The nanobody covered a mostly helical face of a DUF1722 domain-containing protein from Paenibacillus aquistagni, where hydrophobic side chains lay among charged ones, along with a short stretch near the N-terminus. All structures and binding effects described here came from prediction, and none was measured.

Target sequence: MEQKHPSMTNSLKSVRYEAERQWALRKYDIMARGYQFYKEVSQCFREASTITNYAMIIERLNEISSEEPYSAAGLRTSIEHMWGYINKKATSAERQHMKMLWQQWQEELSRHPASTGWSITELPSSAAALLDYIKTLSDVYQITYLQNSFKASFCALN

Starting nanobody (VHH, 125 residues): QVQLVESGGGSVQAGGSLRLSCAASGSISSIAVVGWFRQAPGKEREGVAALLWSSGVAYYADSVKGRFTVSLDNAKNTVYLQMNSLKPEDTALYYCAAFVFRRGSSKLFGAEKYWGQGTQVTVSA

Predicted structure:
């Protein structure tokens, strides 16, 4: 059970909750572009105290999404975090299928050195297949956090 | 560098309306947020509203919510503060400020700020 006790004005509370809602929806998309962006935004929330601070966080999320490509390292980290929601629920067959898709992704990376990033429409088919599988299993196991993330993020996969 | 020029201040009776303008020029593509602030004599400057430049979405302080509206005219790079149902407690010097990201840093809130000159709003009973 979570207790919420904001010590701020109603308007400040409202903007903070909107920024937090946006972050929850977009966290793994942002992480997929680079773990440094995830860390940056996390630190901003720890420092934020004003309406303008939270508005700036929302705009930074938008800026990262529009300007920063997905990276191999970011995708790896983001996929691992998202799979963490599924792993304990998954069947042995599902874990094996995930392992196969992961291996296909790693093989594709080895053929294309990771000096470049991708837009969502340019993702290698092996990486898109991994994300699609996680999305599918989020529906099978009704993992609301991931379901909401895929509705808001990684939109070309829909 | 971003330059901001405010206009539209003045005196009105309680219940009246005013529209403030904040015209932006210079490196406007770097603007993330435009905030409206006010400062009454002897009080700290307080945030009134914040506008997200990329989407035009705005957020408001409780004291003005439902009475004030912020909008962006992209063609003129001008942010407006429409103030309706004005009260004597709205009397203050009103400022706009543009907030610009400092790239590659966890110091988002050390972002560059560019202030307008301020415009006086006086609401008489």
């Amino acid at each position: 059970m979570e207790q919420k006790h904001p010590s701020m004005t109603n308007s400040l509370k409202s903007v903070r909750y909107e920024a937090e809602r946006q972050w929850a929806l977009r966290k793994y998309d942002i992480m997929a572009r680079g773990y440094q962006f995830y860390k940056e935004v996390s630190q901003c929330f720890r420092e934020a105290s004003t309406i303008t601070n939270y508005a700036m966080i929302i705009e930074r999320l938008n800026e990262i999404s529009s300007e920063e490509p997905y990276s191999a390292a970011g995708l790896r980290t983001s996929i691992e975090h998202m799979w963490g929601y599924i792993n304990k629920k998954a069947t042995s067959a599902e874990r094996q299928h995930m392992k196969m898709l992961w291996q296909q992704w790693q093989e594709e990376l080895s053929r294309h050195p990771a000096s470049t990033g991708w837009s969502i429409t340019e993702l290698p088919s092996s990486a898109a297949a991994l994300l699609d599988y996680i999305k599918t299993l989020s529906d099978v196991y009704q993992i609301t956090y991931l379901q909401n993330s895929f509705k808001a993020s990684f939109c070309a996969l829909n | 560098q971003v330059q901001l020029v405010e206009s539209g201040g003045g005196s009105v009776q309680a219940g009246g309306s005013l529209r403030l303008s904040c015209a932006a020029s210079g490196s406007i593509s770097s603007i993330a947020v435009v905030g409206w602030f006010r400062q009454a004599p002897g009080k700290e400057r307080e945030g009134v509203a914040a506008l997200l430049w990329s989407s035009g979405v705005a957020y408001y302080a409780d004291s003005v919510k439902g009475r004030f509206t912020v909008s962006l005219d992209n063609a003129k790079n001008t942010v407006y503060l429409q103030m309706n149902s004005l009260k004597p407690e709205d009397t203050a010097l009103y400022y706009c400020a543009a907030f610009v990201f400092r790239r590659g840093s966890s110091k988002l809130f050390g972002a560059e700020k560019y202030w307008g000159q301020g415009t006086q709003v006086t609401v008489s009973a």

Numbering runs sequentially along each chain and follows no antibody scheme. At the start, the binder's CDR1 and CDR3 gathered around target M56, with CDR3 extending toward C44, R60 and E63. CDR2 met the target's A55, I58, E59, V15 and E18, and framework residues Y60 and D62 hydrogen-bonded to target S11. Each trial edited the incumbent, the best design up to that point.

Trial 1 made W53->M/F109->S/A111->I, and computed binding went up. In CDR3, I111 rested against target M56, which the alanine had only grazed. S109 gave up the phenylalanine's contacts with target C44, E47, A48, N53 and I57, while CDR2 position 53 remained marginal to target E59. Binder D62 lost its hydrogen bonds to S11. Better hydrophobic cover of M56 may have outweighed these losses, but no edit was isolated. This design became the incumbent.

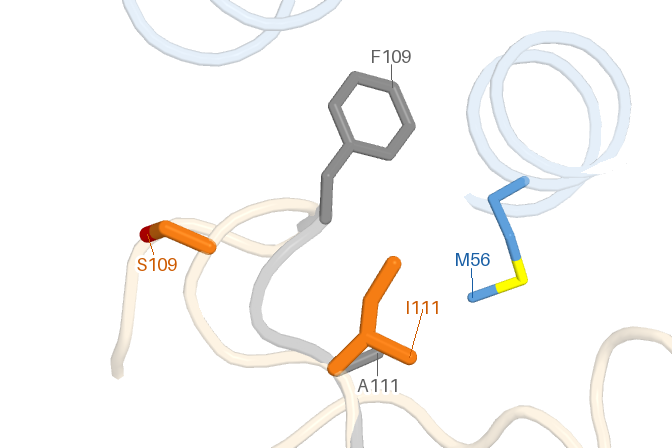
F109->S/A111->I near target M56, with the old binder laid onto the new pose; old side chains are gray, new ones orange and target residues blue. Dashes in these pictures mark polar contacts in a single prediction; the discussion ignores those that don't recur across predictions.

With S54->F/Y59->I in trial 2, both in CDR2, computed binding went down sharply. The serine had hydrogen-bonded to target E59 and N62; F54 kept a backbone bond to E59 and lay against N62, E63 and S66. I59 retained the tyrosine's contact with target V15 but not with S14. The pose shifted, and binder F101 came away from E59 and E63. Either a bulky ring among polar residues or the missing tyrosine could have been responsible.

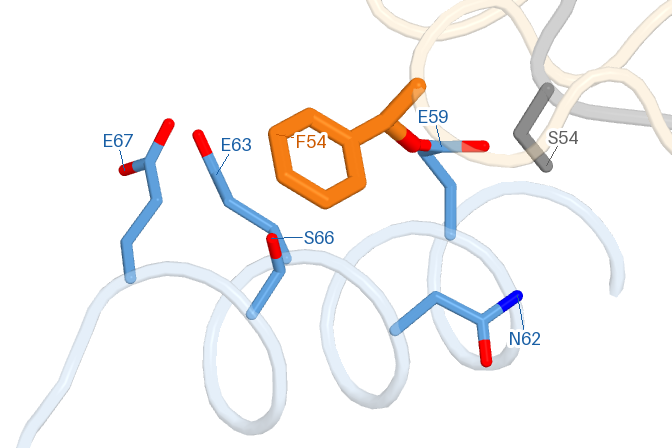
S54->F beside target E59, N62, E63 and S66.

Trial 3 tested Y59->I alone, and computed binding again fell a long way. The isoleucine touched target V15 and I51, whereas the tyrosine had touched S14 and V15. A short, branched side chain apparently could not stand in for the long, flat ring. This edit could account for the previous drop by itself, leaving the effect of F54 unknown.

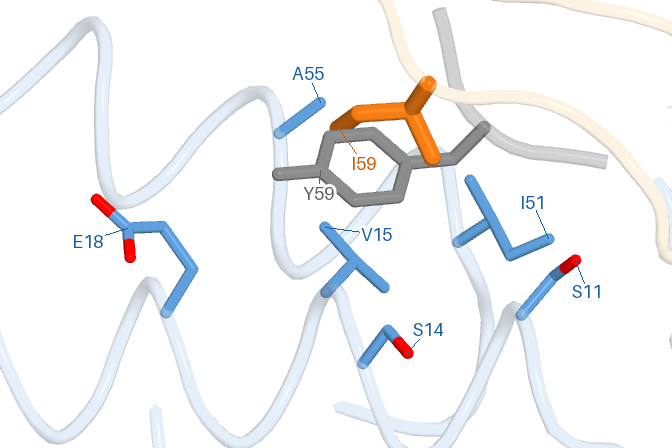
Y59->I with target S14, V15 and I51.

K107->T, in trial 4, left computed binding about level. The CDR3 lysine had lain against target R60, placing like charges together, while the threonine only brushed Q43, C44 and E47. Binder L108 gained contact with E47 and A48, and F101 lost E63. Any relief of repulsion may have been offset by lost packing, and the incumbent stayed.

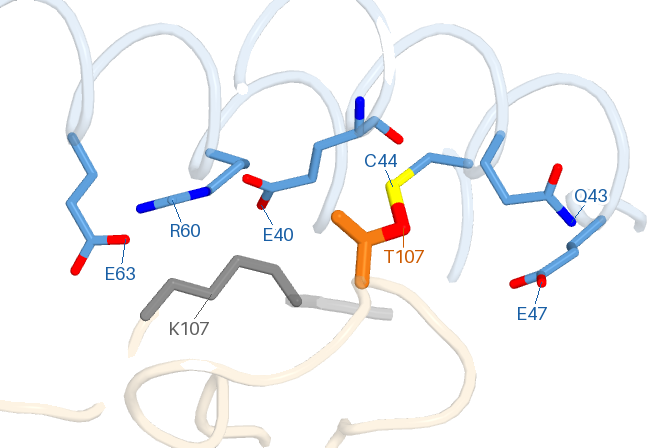
K107->T among target Q43, C44, E47 and R60.

Trial 5 combined L52->Y/Y59->A/S106->A, and computed binding dropped steeply. The complex could not be placed reliably, so the new contacts were unknown. Previously, binder L52 had sat against target A55, I58 and E59, and Y59 against S14 and V15, while S106 had no lasting partner. Crowding at position 52 and a gap at 59 were both plausible causes.

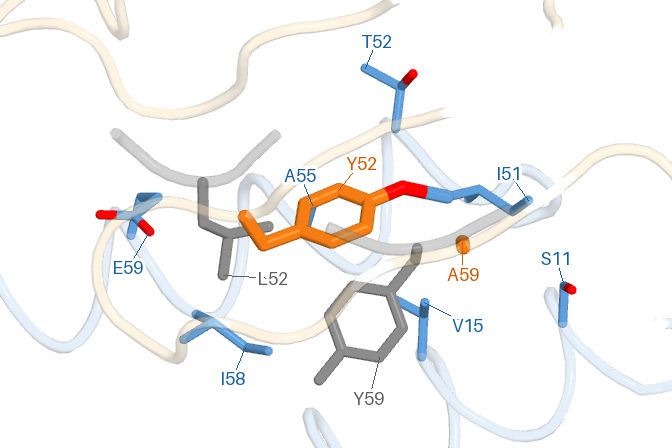
L52->Y/Y59->A with target V15, A55, I58 and E59.

After F101->R in trial 6, computed binding was far lower. The CDR3 phenylalanine had spanned target M56, E59, R60 and E63. The arginine kept M56 and R60 and hydrogen-bonded to the M56 backbone, but it formed no salt bridge with either glutamate. The site seemed to favor a broad ring over the nonpolar parts of these side chains, and a positive charge beside R60 may have added to the cost.

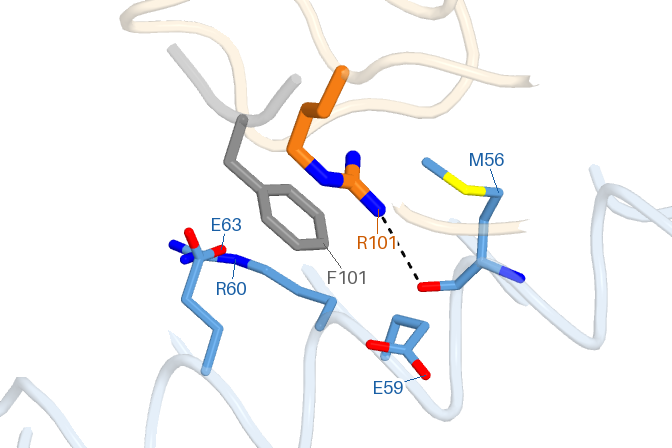
F101->R against target M56, E59, R60 and E63.

Trial 7 introduced S54->A/F99->Y/K107->R and sent computed binding well down. No dependable pose emerged. The alanine lacked the hydroxyl with which S54 could bond to target E59 and N62. The tyrosine added a polar group to a CDR3 ring that had covered target T52 and M56, and the arginine preserved the positive charge that had sat near R60. Their separate effects could not be told apart.

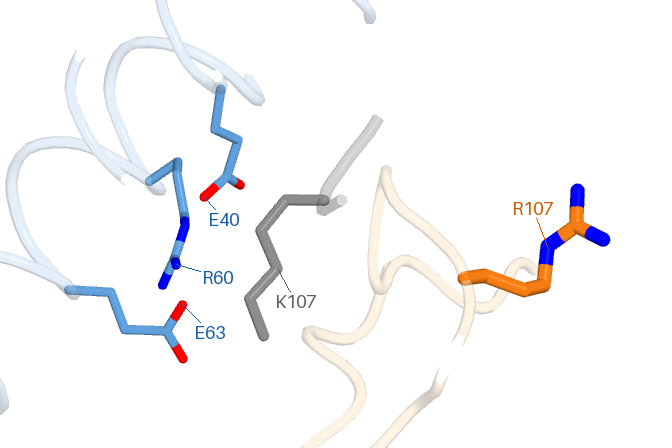
K107->R near target E40, R60 and E63, with the variant laid onto the earlier design's pose.

In trial 8, K107->G/L108->T raised computed binding. G107 made a backbone hydrogen bond to target R60, replacing the encounter between like charges. T108 reached target Q36, where the incumbent's leucine had no stable contact, and binder S109 settled against R60. Since K107->T had removed the charge without benefit, glycine's flexibility or the new threonine probably mattered too. Both edits were carried forward.

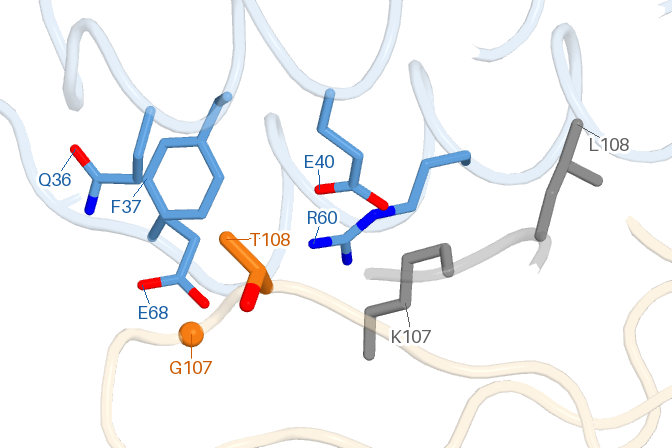
K107->G/L108->T near target Q36 and R60, with the old binder laid onto the new pose.

Computed binding went down heavily in trial 9, with S55->K/Y59->F/I111->L. Binder position 55 made no steady contact in either form, and L111 met target M56 as the isoleucine had. F59 kept target S14 and V15 but lost N10, which the tyrosine touched in this incumbent. The backbone hydrogen bond between binder Y60 and N10 also disappeared. This suggested a role for the tyrosine hydroxyl, though the other edits may have contributed.

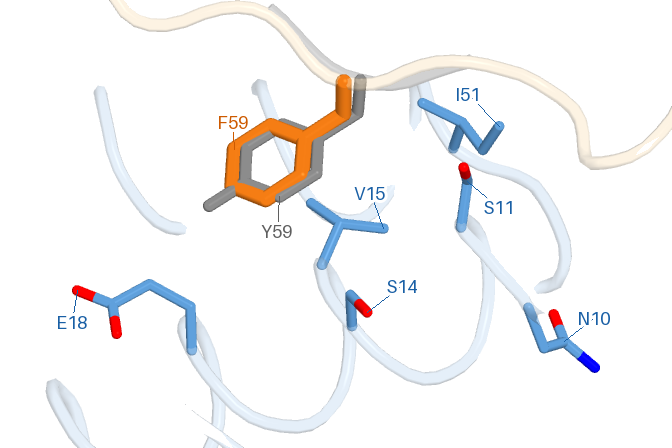
Y59->F with target N10, S14 and V15.

Trial 10, L52->A/V57->T in CDR2, brought a large fall in computed binding. The alanine retained target E59 but no longer reached A55 or I58, and binder position 57 stayed without a steady partner. The pose moved: binder Y59 left S14 and picked up I51 and A55, and the hydrogen bonds from S54 to N62 and from G107 to R60 were lost. The leucine's bulk had probably helped seat CDR2 on the helix.

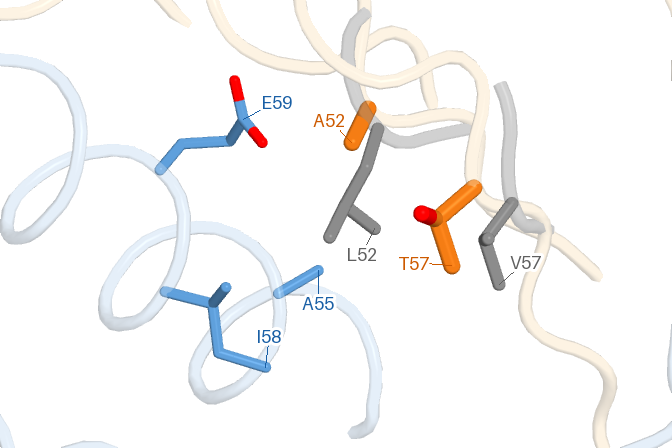
L52->A/V57->T by target A55, I58 and E59.

F99->N/S109->Y/I111->F followed in trial 11, and computed binding declined markedly. N99 still touched target M56 but lost T52. Y109 and F111 contacted R60 and M56 respectively, as their smaller predecessors had, while binder G107 and T108 lost their links to R60 and Q36. A small amide was likely a poor cover for methionine, and the added rings may have displaced the CDR3 loop.

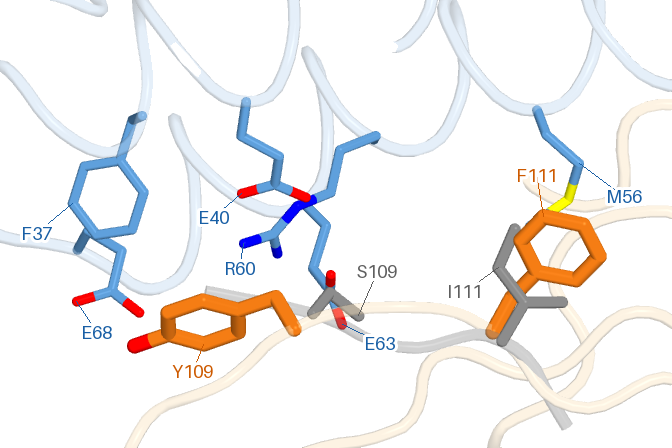
S109->Y/I111->F near target M56 and R60.

Trial 12 made V33->I/S55->N/S109->I, which lowered computed binding. In CDR1, I33 added target T52 to the valine's contacts with A55 and M56. N55 found no regular partner, and I109 lay against R60 as the serine had. The G107 bond to R60 and the T108 contact with Q36 vanished again. Both this trial and the previous one enlarged position 109, hinting that the loop suited a small residue there, although neither isolated that edit.

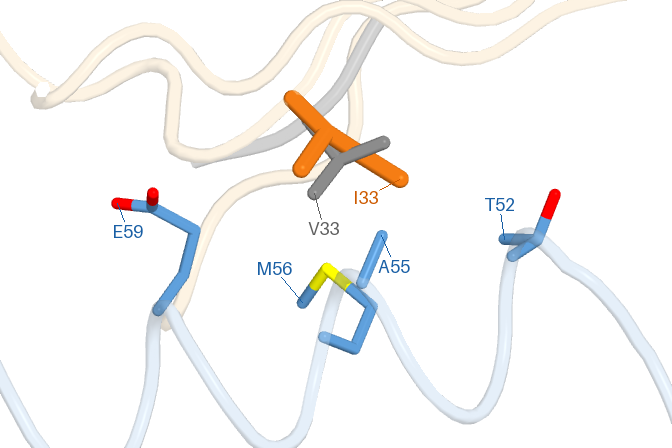
V33->I against target T52, A55 and M56.

Trial 13 applied Y59->I to the current incumbent, and computed binding went down by a wide margin. The isoleucine held target V15 and gained I51, but gave up N10 and S14. The pose shifted, breaking the backbone bond from binder A58 to N10 and taking T108 off Q36 and S109 off R60. With the same result in two backgrounds, the tyrosine appeared to anchor the binder on the target's N-terminal stretch.

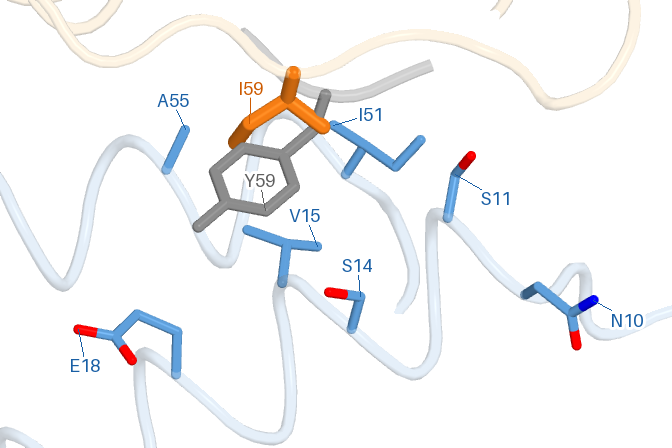
Y59->I among target N10, S14, V15 and I51.

When trial 14 made A50->L, computed binding went up. The CDR2 alanine had only skimmed target I51, T52 and A55, whereas the leucine made a hydrophobic contact with target L12. Binder Y59 exchanged S14 for S11 and L12, and S54 drew against N62. Binder L52 lost A55, and the G107 bond to R60 went too, so that bond was evidently dispensable. Covering L12 was the likeliest source of the gain, and this variant became the incumbent.

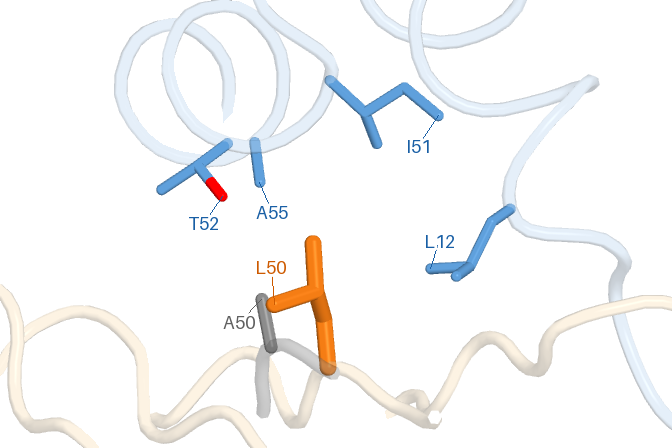
A50->L with target L12, I51, T52 and A55.

In trial 15, L50->S/F99->Y/I111->W pushed computed binding far down. S50 hydrogen-bonded to target T52 but abandoned L12. Y99 kept T52 and M56, and W111 stayed on M56, yet the pose shifted, with binder A32 losing M56 and Y59 losing N10. The missing leucine contact fitted the previous result, though the larger residues around M56 may also have hurt.

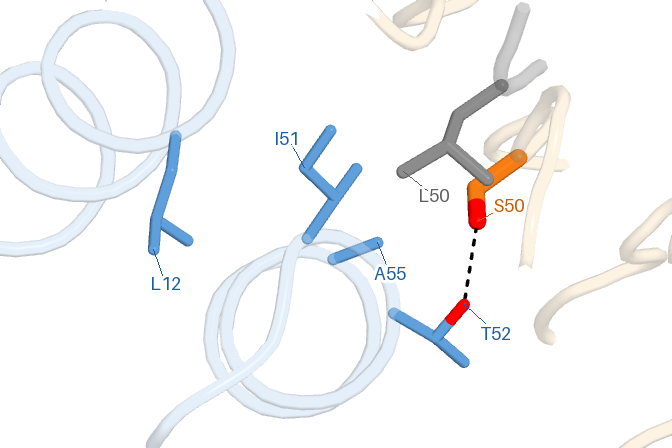
L50->S with target L12 and T52.

Computed binding was essentially unchanged by A32->K in trial 16. The CDR1 lysine preserved the alanine's contacts with target M56 and E59 and added a salt bridge to E63, while binder T108 gained hydrogen bonds to E47. These additions did not explain the flat result, although exposed salt bridges often barely repay the cost of shedding water. The incumbent was retained.

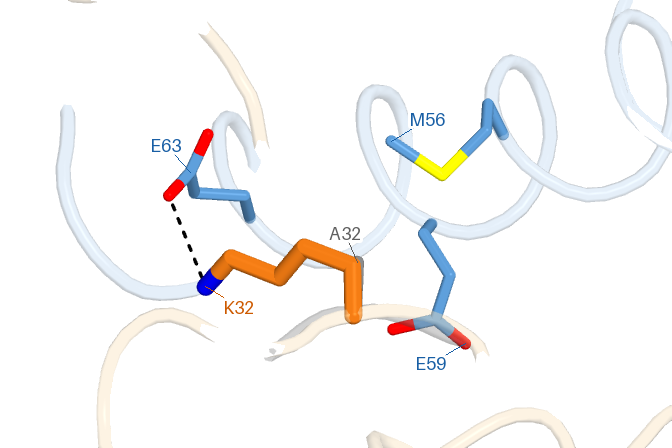
A32->K by target M56, E59 and E63.

Trial 17 made A32->Y/V33->N/F101->D, and computed binding fell greatly. All three original residues had touched target M56, and without them the binder adopted a different pose. Y32 lay against target S125 and A129, N33 hydrogen-bonded to Q104, and D101 bonded to S125. Putting polar and acidic groups on the surface that had faced M56 and E59 probably made the original site unfavorable.

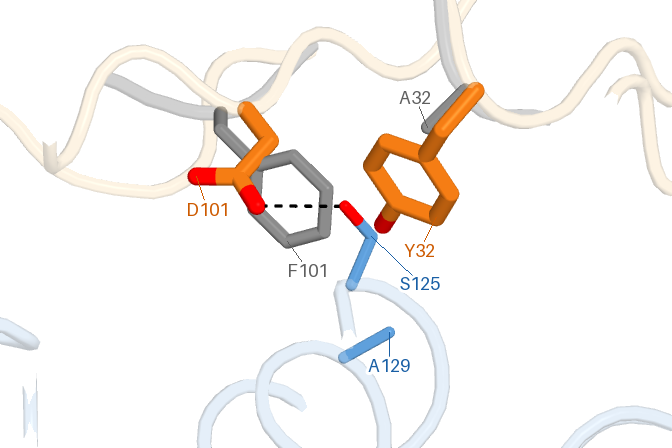
F101->D/A32->Y near target S125 and A129, with the old binder laid onto the new pose.

The best design overall was that of trial 14, carrying A50->L/W53->M/K107->G/L108->T/F109->S/A111->I. Its computed binding was far above that of the start, and its interface was predicted with confidence.

Final sequence: QVQLVESGGGSVQAGGSLRLSCAASGSISSIAVVGWFRQAPGKEREGVALLLMSSGVAYYADSVKGRFTVSLDNAKNTVYLQMNSLKPEDTALYYCAAFVFRRGSSGTSGIEKYWGQGTQVTVSA

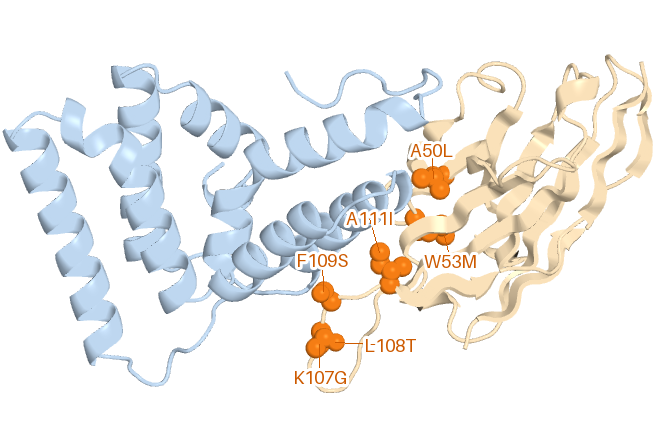
The whole final complex, with the target pale blue, the binder pale orange and side chains that differ from the start as orange spheres.

On this target, the predictions favored a hydrophobic cover for M56, supplied by binder A32, V33, F99, F101 and I111, with the F101 ring extending over E59 and R60. They also favored a second anchor on the N-terminal stretch: leucine at binder position 50 against L12, and tyrosine at 59 across N10, S11, L12 and V15. Beside these, the binder's Y60 backbone bonded to N10 and L12, and D62 bonded to S11 and paired with K13. A medium aliphatic residue at 52 suited target I58, a small hydroxyl-bearing one at 54 suited E59 and N62, and binder R103 paired with E63. Small residues at 107 to 109 were part of the predicted gains, though they were not among the final design's steady contacts.

The clearest things to avoid, judging by computed binding, were isoleucine at binder position 59 and arginine at 101. Evidence from combined edits also argued against other replacements of Y59, resizing L52, enlarging S109, and polar or bulkier substitutes for F99. Removing a like charge or adding a salt bridge at the rim brought no predicted gain by itself.